# Design review: a nanobody against flavin reductase

The target is a flavin reductase from Actinomycetes.

Target sequence: MSAGERDLAGVRADTFRSALRRHASGVVIVTGGAPDAPVGFTATSFTSVSLEPPLVSFCVRTGSASWAGLRRHRHFGINILAAGQEDLAHRFAQRGAARFATPTEWHRGDLGLPFLAGDIARLTCRRRQVRRLGDHLHVVGLVVGTELGGDDSPLVRHMGRFHGLAAQPHSAAGVD

Starting nanobody, numbered sequentially rather than by an antibody scheme: EVQLVESGGGLVQAGGSLRLSCVASGITLGFGLNAWYRQPPGNERDWVATILEDETHYADSVKGRFTVSRDNAKNTLYLQMNSLEPEDTATYYCWDNRNQIWGQGTLVTVSS

In silico complex, binder last:
């Protein structure tokens, strides 16, 4: 920021965080790394970017150790989590956790990427672009492979907690 | 009709070689990710090798012994398997991720 011109600072961090907690997000785990050193981390910034070409993106904090393990590789996996996988989401969000050790169930899939068991969908991605945006890196991937998992409802993050979708849709009581 | 058909499996002694073929019809290989997987008797399907554009990737258990390739003119995916071991015994499946289709499999049995 130049000393001769004021840039718009935006809202304070506390206010920003409070507002964004109201936004419900799907939960994914990004996976990859060397064959003998798998890495992975929980992300709630995952989104679809484009249909043609099929692009997705996520953000990761600058200086992330998990990104350090991922950045040297052309490909990464996206594991779209099911409701009931909140412990897995916690494990891949905690610093220092032995994420790929027991009881984590995982296997190698296309391109030798590590994929987690029990997800509702998984994507095989080629890294296309990495751009620094503030205190995060915005990572864009081309989806070169997909696999559908079970039909479970998705894992959702809202108000700092993990949720599933309701077991039944909201019903107008007494309807057929 | 859209299908992948594997062939070239059979019985071979340890140390031998086989070449598996996977012929695609109704789709064109090479626009996406193609792979070989295998299912040992009584076990889950395991990843073996992937080809994506010019890149090839191999499971550690087969690296240096197996080679995946694709012949676009013949619309065929290959797996050259050398120095076969009894633990390579499995049904081998061809996978085309772009079209979400598996082949029917070809059995490879490696005797000691």

All structures and outcomes here are computed predictions, not measurements.

## L33F and E55D

The binder's L33, in CDR1, rests against target D110 and L111, while its E55, in CDR2, forms salt bridges with target R74 and R126. Carrying L33F and E55D, the nanobody is probably a much weaker binder than the start, which remains the working design. No reliable pose emerges. The ring may be too bulky or the aspartate too short, but the effects cannot be separated.

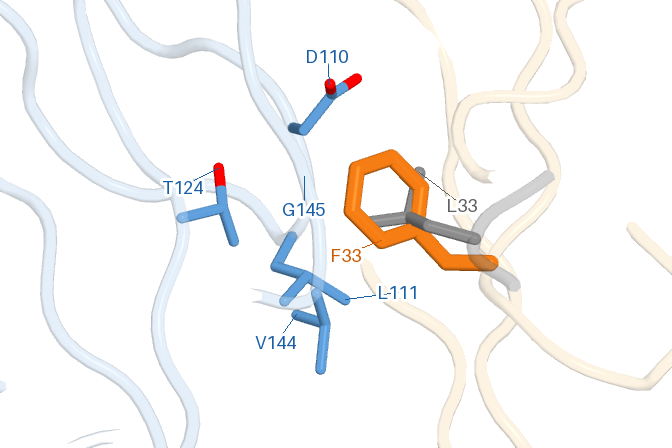
L33F beside target D110, L111 and V144, with the old side chain gray, the new one orange and target residues blue. Dashes in these pictures mark polar contacts in a single prediction; the description keeps to bonds found in a majority of the models.

## L33Y and T50G

Like L33, the binder's T50 in CDR2 touches target L111, and it also hydrogen-bonds to that residue's backbone. The L33Y/T50G variant is one to drop, predicted to bind far worse. Y33 keeps leucine's contacts and adds a bond to the same backbone, but G50 makes no lasting contact. Losing threonine's grip may outweigh anything tyrosine adds, though either mutation could be responsible.

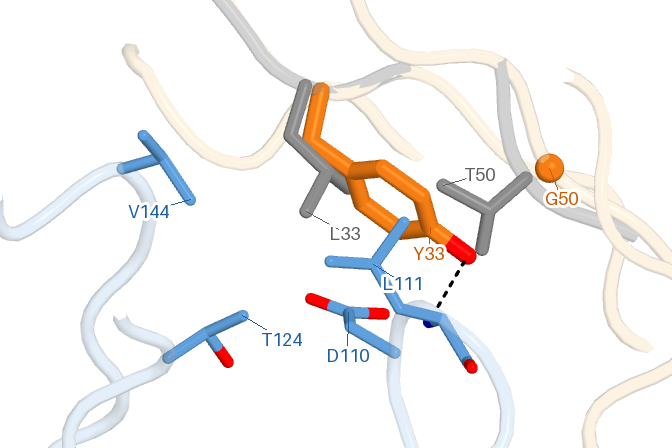
L33Y and T50G near target D110, L111, T124 and V144.

## L33N

This mutation puts a similarly sized polar group where the binder's leucine meets target D110 and L111. Here L33N sharply lowers predicted binding. The nanobody can no longer be placed with confidence, which suggests that the position needs a nonpolar surface against target L111.

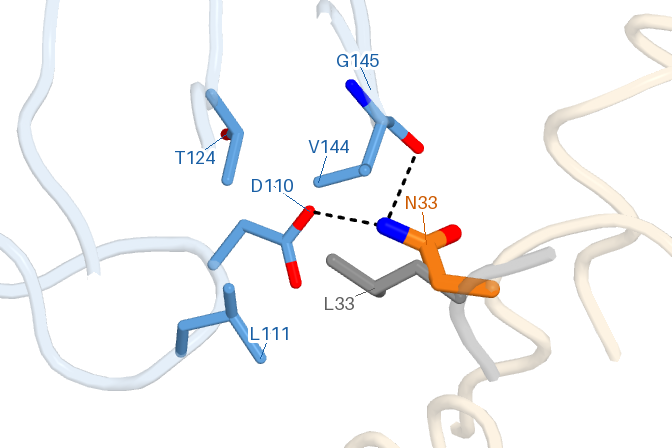
L33N with target D110, L111 and V144.

## E55A

Alanine removes the binder carboxylate that pairs with target R74 and R126. The model suggests that E55A leaves affinity lower than before. A55 has no stable partner, and the binder's L52 loses touch with target H75. The missing salt bridges are the likeliest cause.

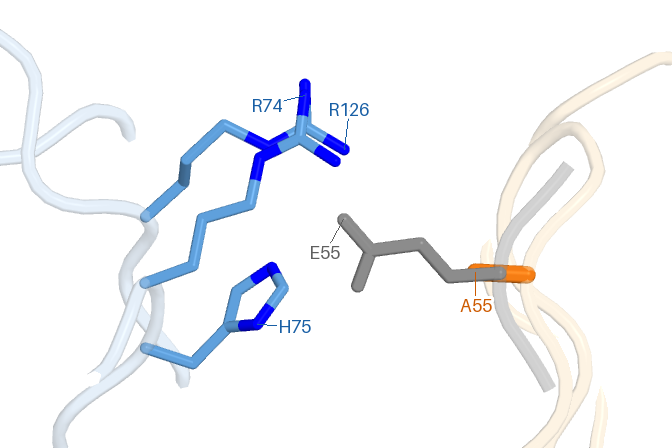
E55A with target R74, H75 and R126.

## E53I

The binder's E53, also in CDR2, makes its own salt bridge with target R126. With E53I, the modelled hold on the target loosens greatly. I53 finds no consistent contact, and the binder's E55 stops packing against target R74. A hydrocarbon apparently cannot replace the charge pair, and it may also disturb the loop.

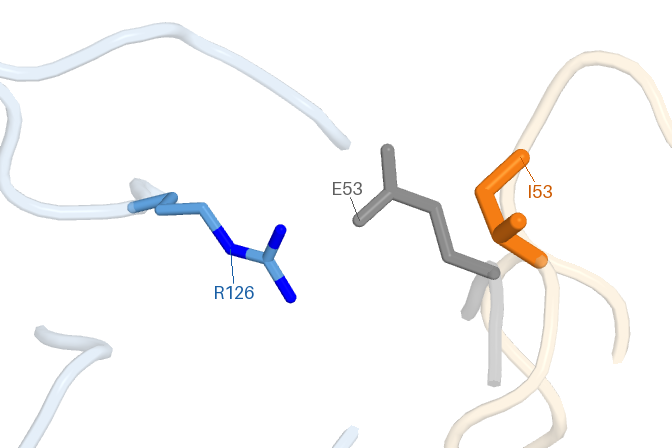
E53I beside target R126.

## Q100R

In CDR3, the binder's Q100 hydrogen-bonds to both the backbone and side chain of target T146. Carrying Q100R, the nanobody is probably a stronger binder, and this variant becomes the working design. R100 gives up the backbone bond, keeps the other and lies against target L148. Its longer side chain plausibly adds packing while still offering a hydrogen-bond donor.

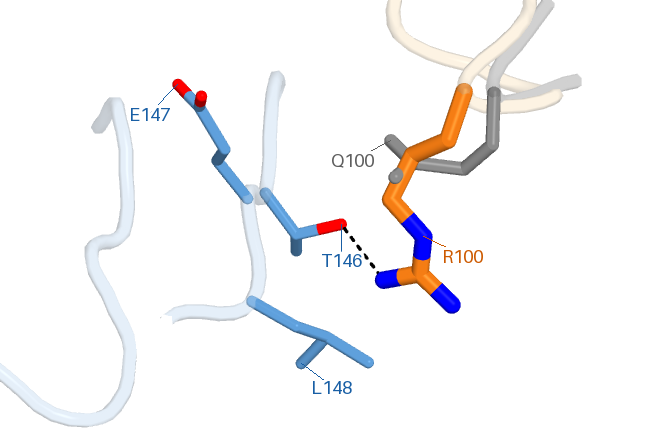
Q100R alongside target T146, E147 and L148.

## L52V

In the working design, L52 of CDR2 sits against target L111 and V144. The L52V variant is set aside, with much weaker binding predicted. V52 only grazes target L111 and R126. Being one carbon shorter, valine probably cannot span this hydrophobic patch.

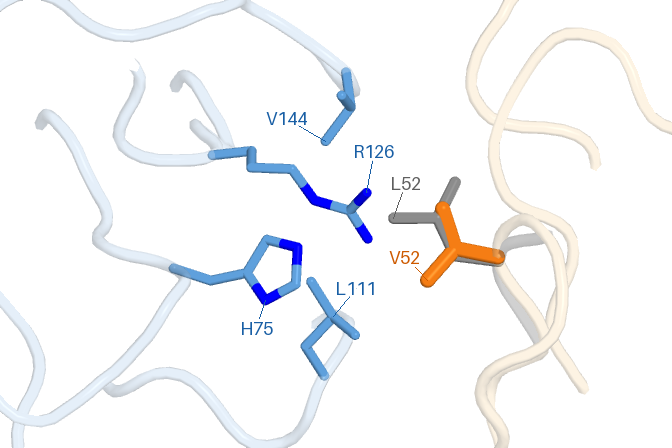
L52V among target H75, L111, R126 and V144.

## N97D

The binder's N97, in CDR3, lies on target G145 and hydrogen-bonds to target D110 and the T146 backbone. Here N97D lowers computed binding steeply. There is no trustworthy pose to inspect, but aspartate loses the amide's donor group and would bring a negative charge close to target D110.

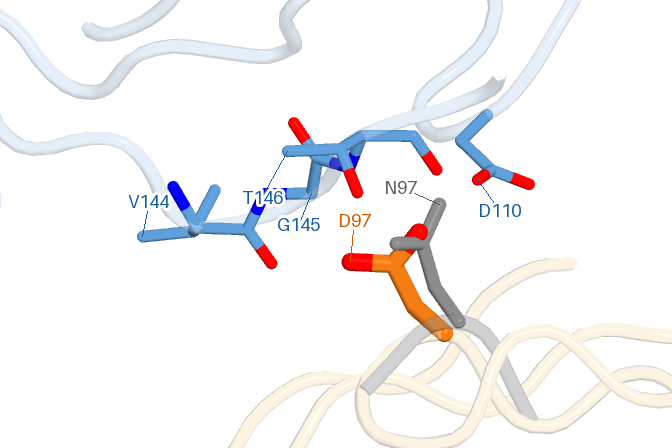
N97D laid onto the earlier design's pose, with target D110, G145 and T146.

## R100W

The binder's R100 bonds to target T146 and leans on target L148. The model suggests that R100W leaves affinity far lower than before. No convincing bound arrangement is found. A rigid indole may be unable to combine packing and hydrogen bonding here as a flexible arginine does.

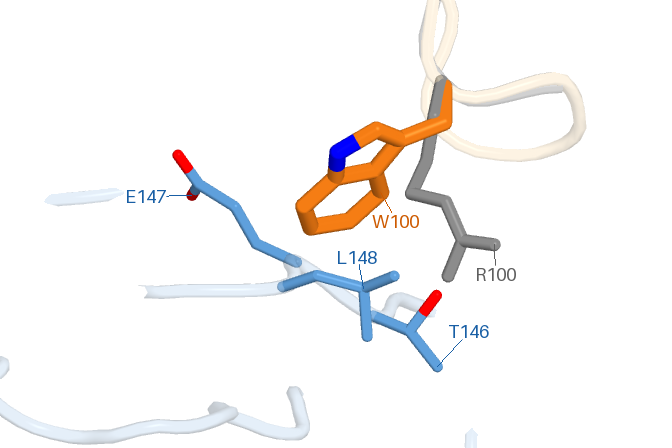
R100W overlaid on the earlier design's pose, near target T146, E147 and L148.

## L52P and N97D

This variant replaces the binder's L52, which touches target L111 and V144, and its N97, which links target D110 and T146. With L52P and N97D, the predicted hold loosens drastically. The pose is uncertain. N97D is damaging enough alone, so any further cost from proline constraining CDR2 is hidden.

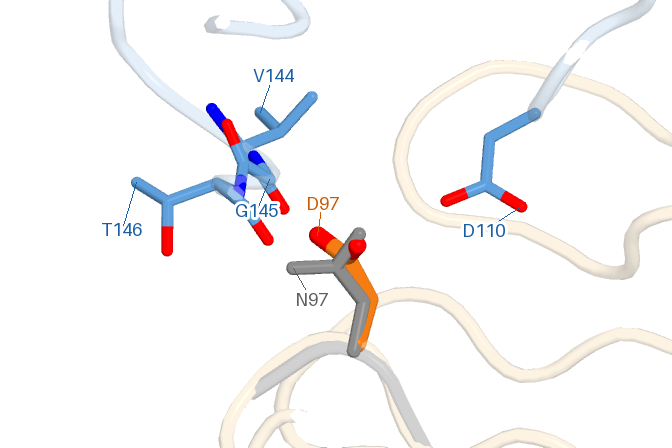
N97D from this variant, placed on the earlier design's pose beside target D110, G145 and T146.

## L33Q and T50N

The binder's L33 and T50 both press on target L111, with T50 also bonding to its backbone. Carrying L33Q and T50N, the nanobody probably binds much more weakly than the working design. Its contacts cannot be assigned reliably. Two polar amides may be poor neighbors for the target leucine, in line with L33N, although neither is tested alone.

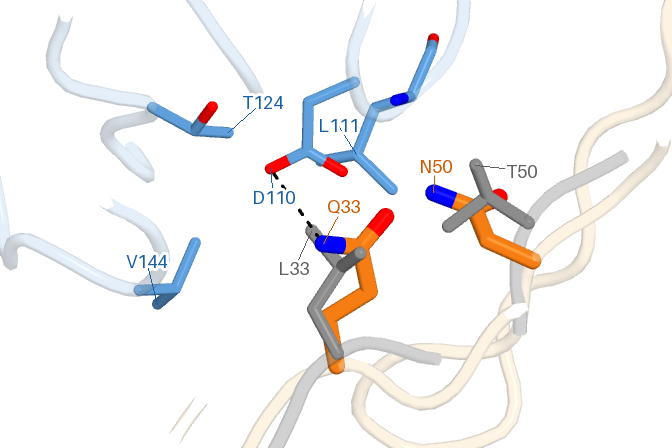
L33Q and T50N around target D110, L111, T124 and V144.

## N97L

Leucine roughly preserves the size of the binder's N97 but cannot make its side-chain hydrogen bonds to target D110 and T146. The N97L variant is another to drop, expected to bind far worse. It yields no dependable pose. Together with N97D, this points to a need for the neutral, hydrogen-bonding amide.

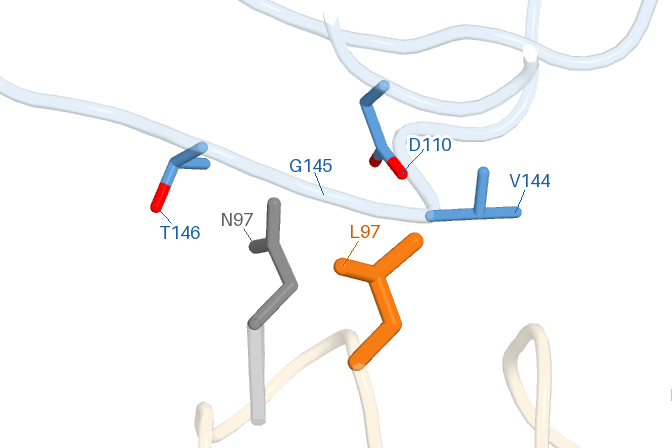
N97L with target D110, G145 and T146.

## H57F and R100Q

The binder's H57, in CDR2, touches target L111, and its R100, which contacts target T146 and L148, reverts to glutamine. Here H57F and R100Q keep predicted binding about steady, so the working design stands. F57 still meets target L111, while Q100 regains the backbone bond to target T146 and loses L148. The binder's E55 also loses its bridge to target R126. Since arginine is favored over glutamine on its own, a gain from F57 may be offsetting the reversion.

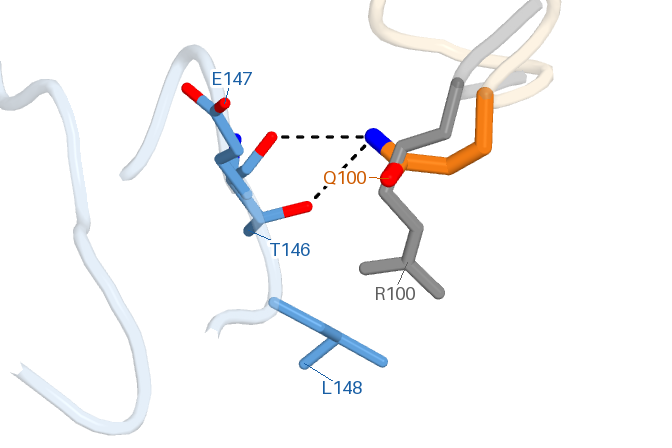
R100Q next to target T146, E147 and L148.

## H57F

The binder's histidine against target L111 now changes while R100 stays. The model suggests that H57F leaves affinity higher than before, and it joins Q100R in the working design. F57 touches target H75 as well as L111, and the binder's L33 reaches target V144, although its E55 again lets go of target R126. A less polar ring likely suits the leucine surface well enough to cover that loss.

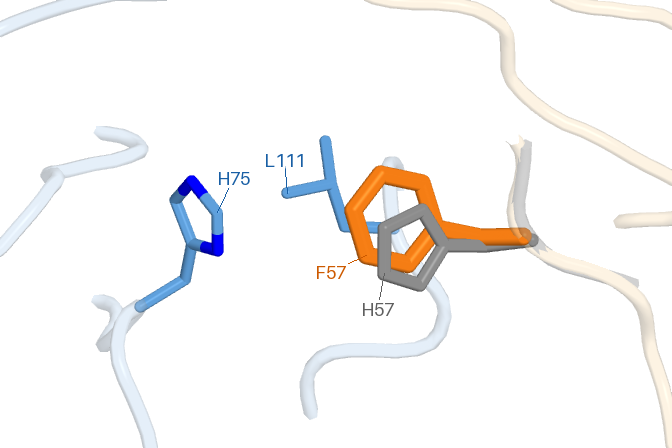
H57F beside target H75 and L111.

## L52I and E55Y

The binder's L52 now rests on target V144, and its E55 pairs with target R74. With L52I and E55Y, the computed hold becomes much looser. No clear binding geometry results. Tyrosine removes a charge that E55A suggests is useful, and isoleucine's branching may fit poorly, but their shares are unknown.

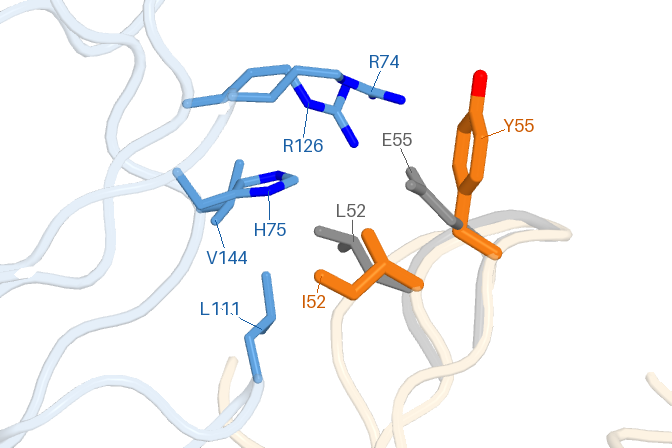
L52I and E55Y superposed on the earlier design's pose, with target R74, L111, R126 and V144.

## L29F and L33I

In the binder's CDR1, L29 has no persistent target contact, while L33 meets target D110, L111 and V144. Carrying L29F and L33I, the nanobody is probably a stronger binder, and both mutations are kept. I33 retains those partners and adds target T124, and the binder's L52 regains target H75. Isoleucine may fill the patch better, but neither mutation is isolated. F29 also stays off the target, so contacts do not explain any part it plays.

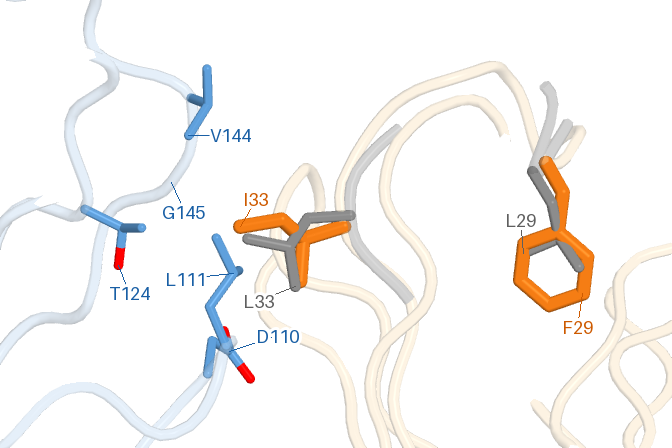
L33I and L29F, with target D110, L111, T124 and V144.

## The resulting design: L29F, L33I, H57F and Q100R

This last variant is the best overall. Its interface is modelled with confidence, and it is predicted to bind far better than the start.

Final sequence: EVQLVESGGGLVQAGGSLRLSCVASGITFGFGINAWYRQPPGNERDWVATILEDETFYADSVKGRFTVSRDNAKNTLYLQMNSLEPEDTATYYCWDNRNRIWGQGTLVTVSS

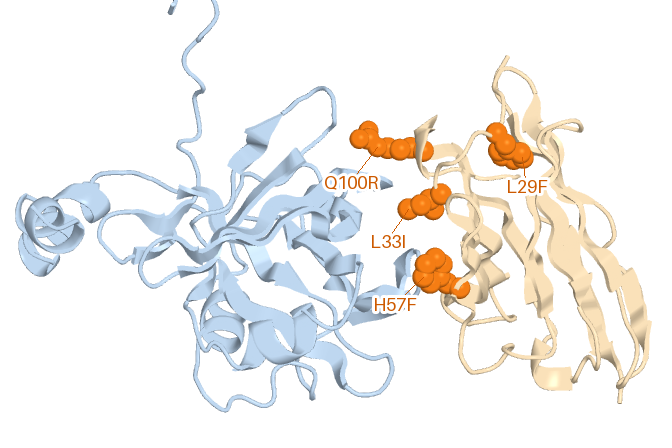
The whole final complex, with the target pale blue, the binder pale orange and side chains that differ from the start as orange spheres.

## What this target wants from a binder

The predictions favor nonpolar packing around target L111 and V144. On the binder, that means a medium-sized aliphatic residue at 33 (isoleucine, tested only with F29), leucine at 52 and phenylalanine at 57. The binder's T50 adds a hydrogen bond to the target backbone, and its framework W47 covers target R108, G109, L111 and G112.

Polar partners surround this core. Target D110 takes hydrogen bonds from the binder's Y37, W95 and N97, although Y37 and W95, like W47, are supported only by modelled contacts. Glutamates at binder positions 53 and 55 pair with target R126 and R74 respectively, and arginine at 100 spans target T146 and L148.

The predictions disfavor asparagine at binder position 33, a shorter side chain at 52, loss of either glutamate's charge, an acid or hydrocarbon at 97, and tryptophan at 100. Aromatics at 33 and replacements for T50 also look risky, though that evidence comes only from paired mutations.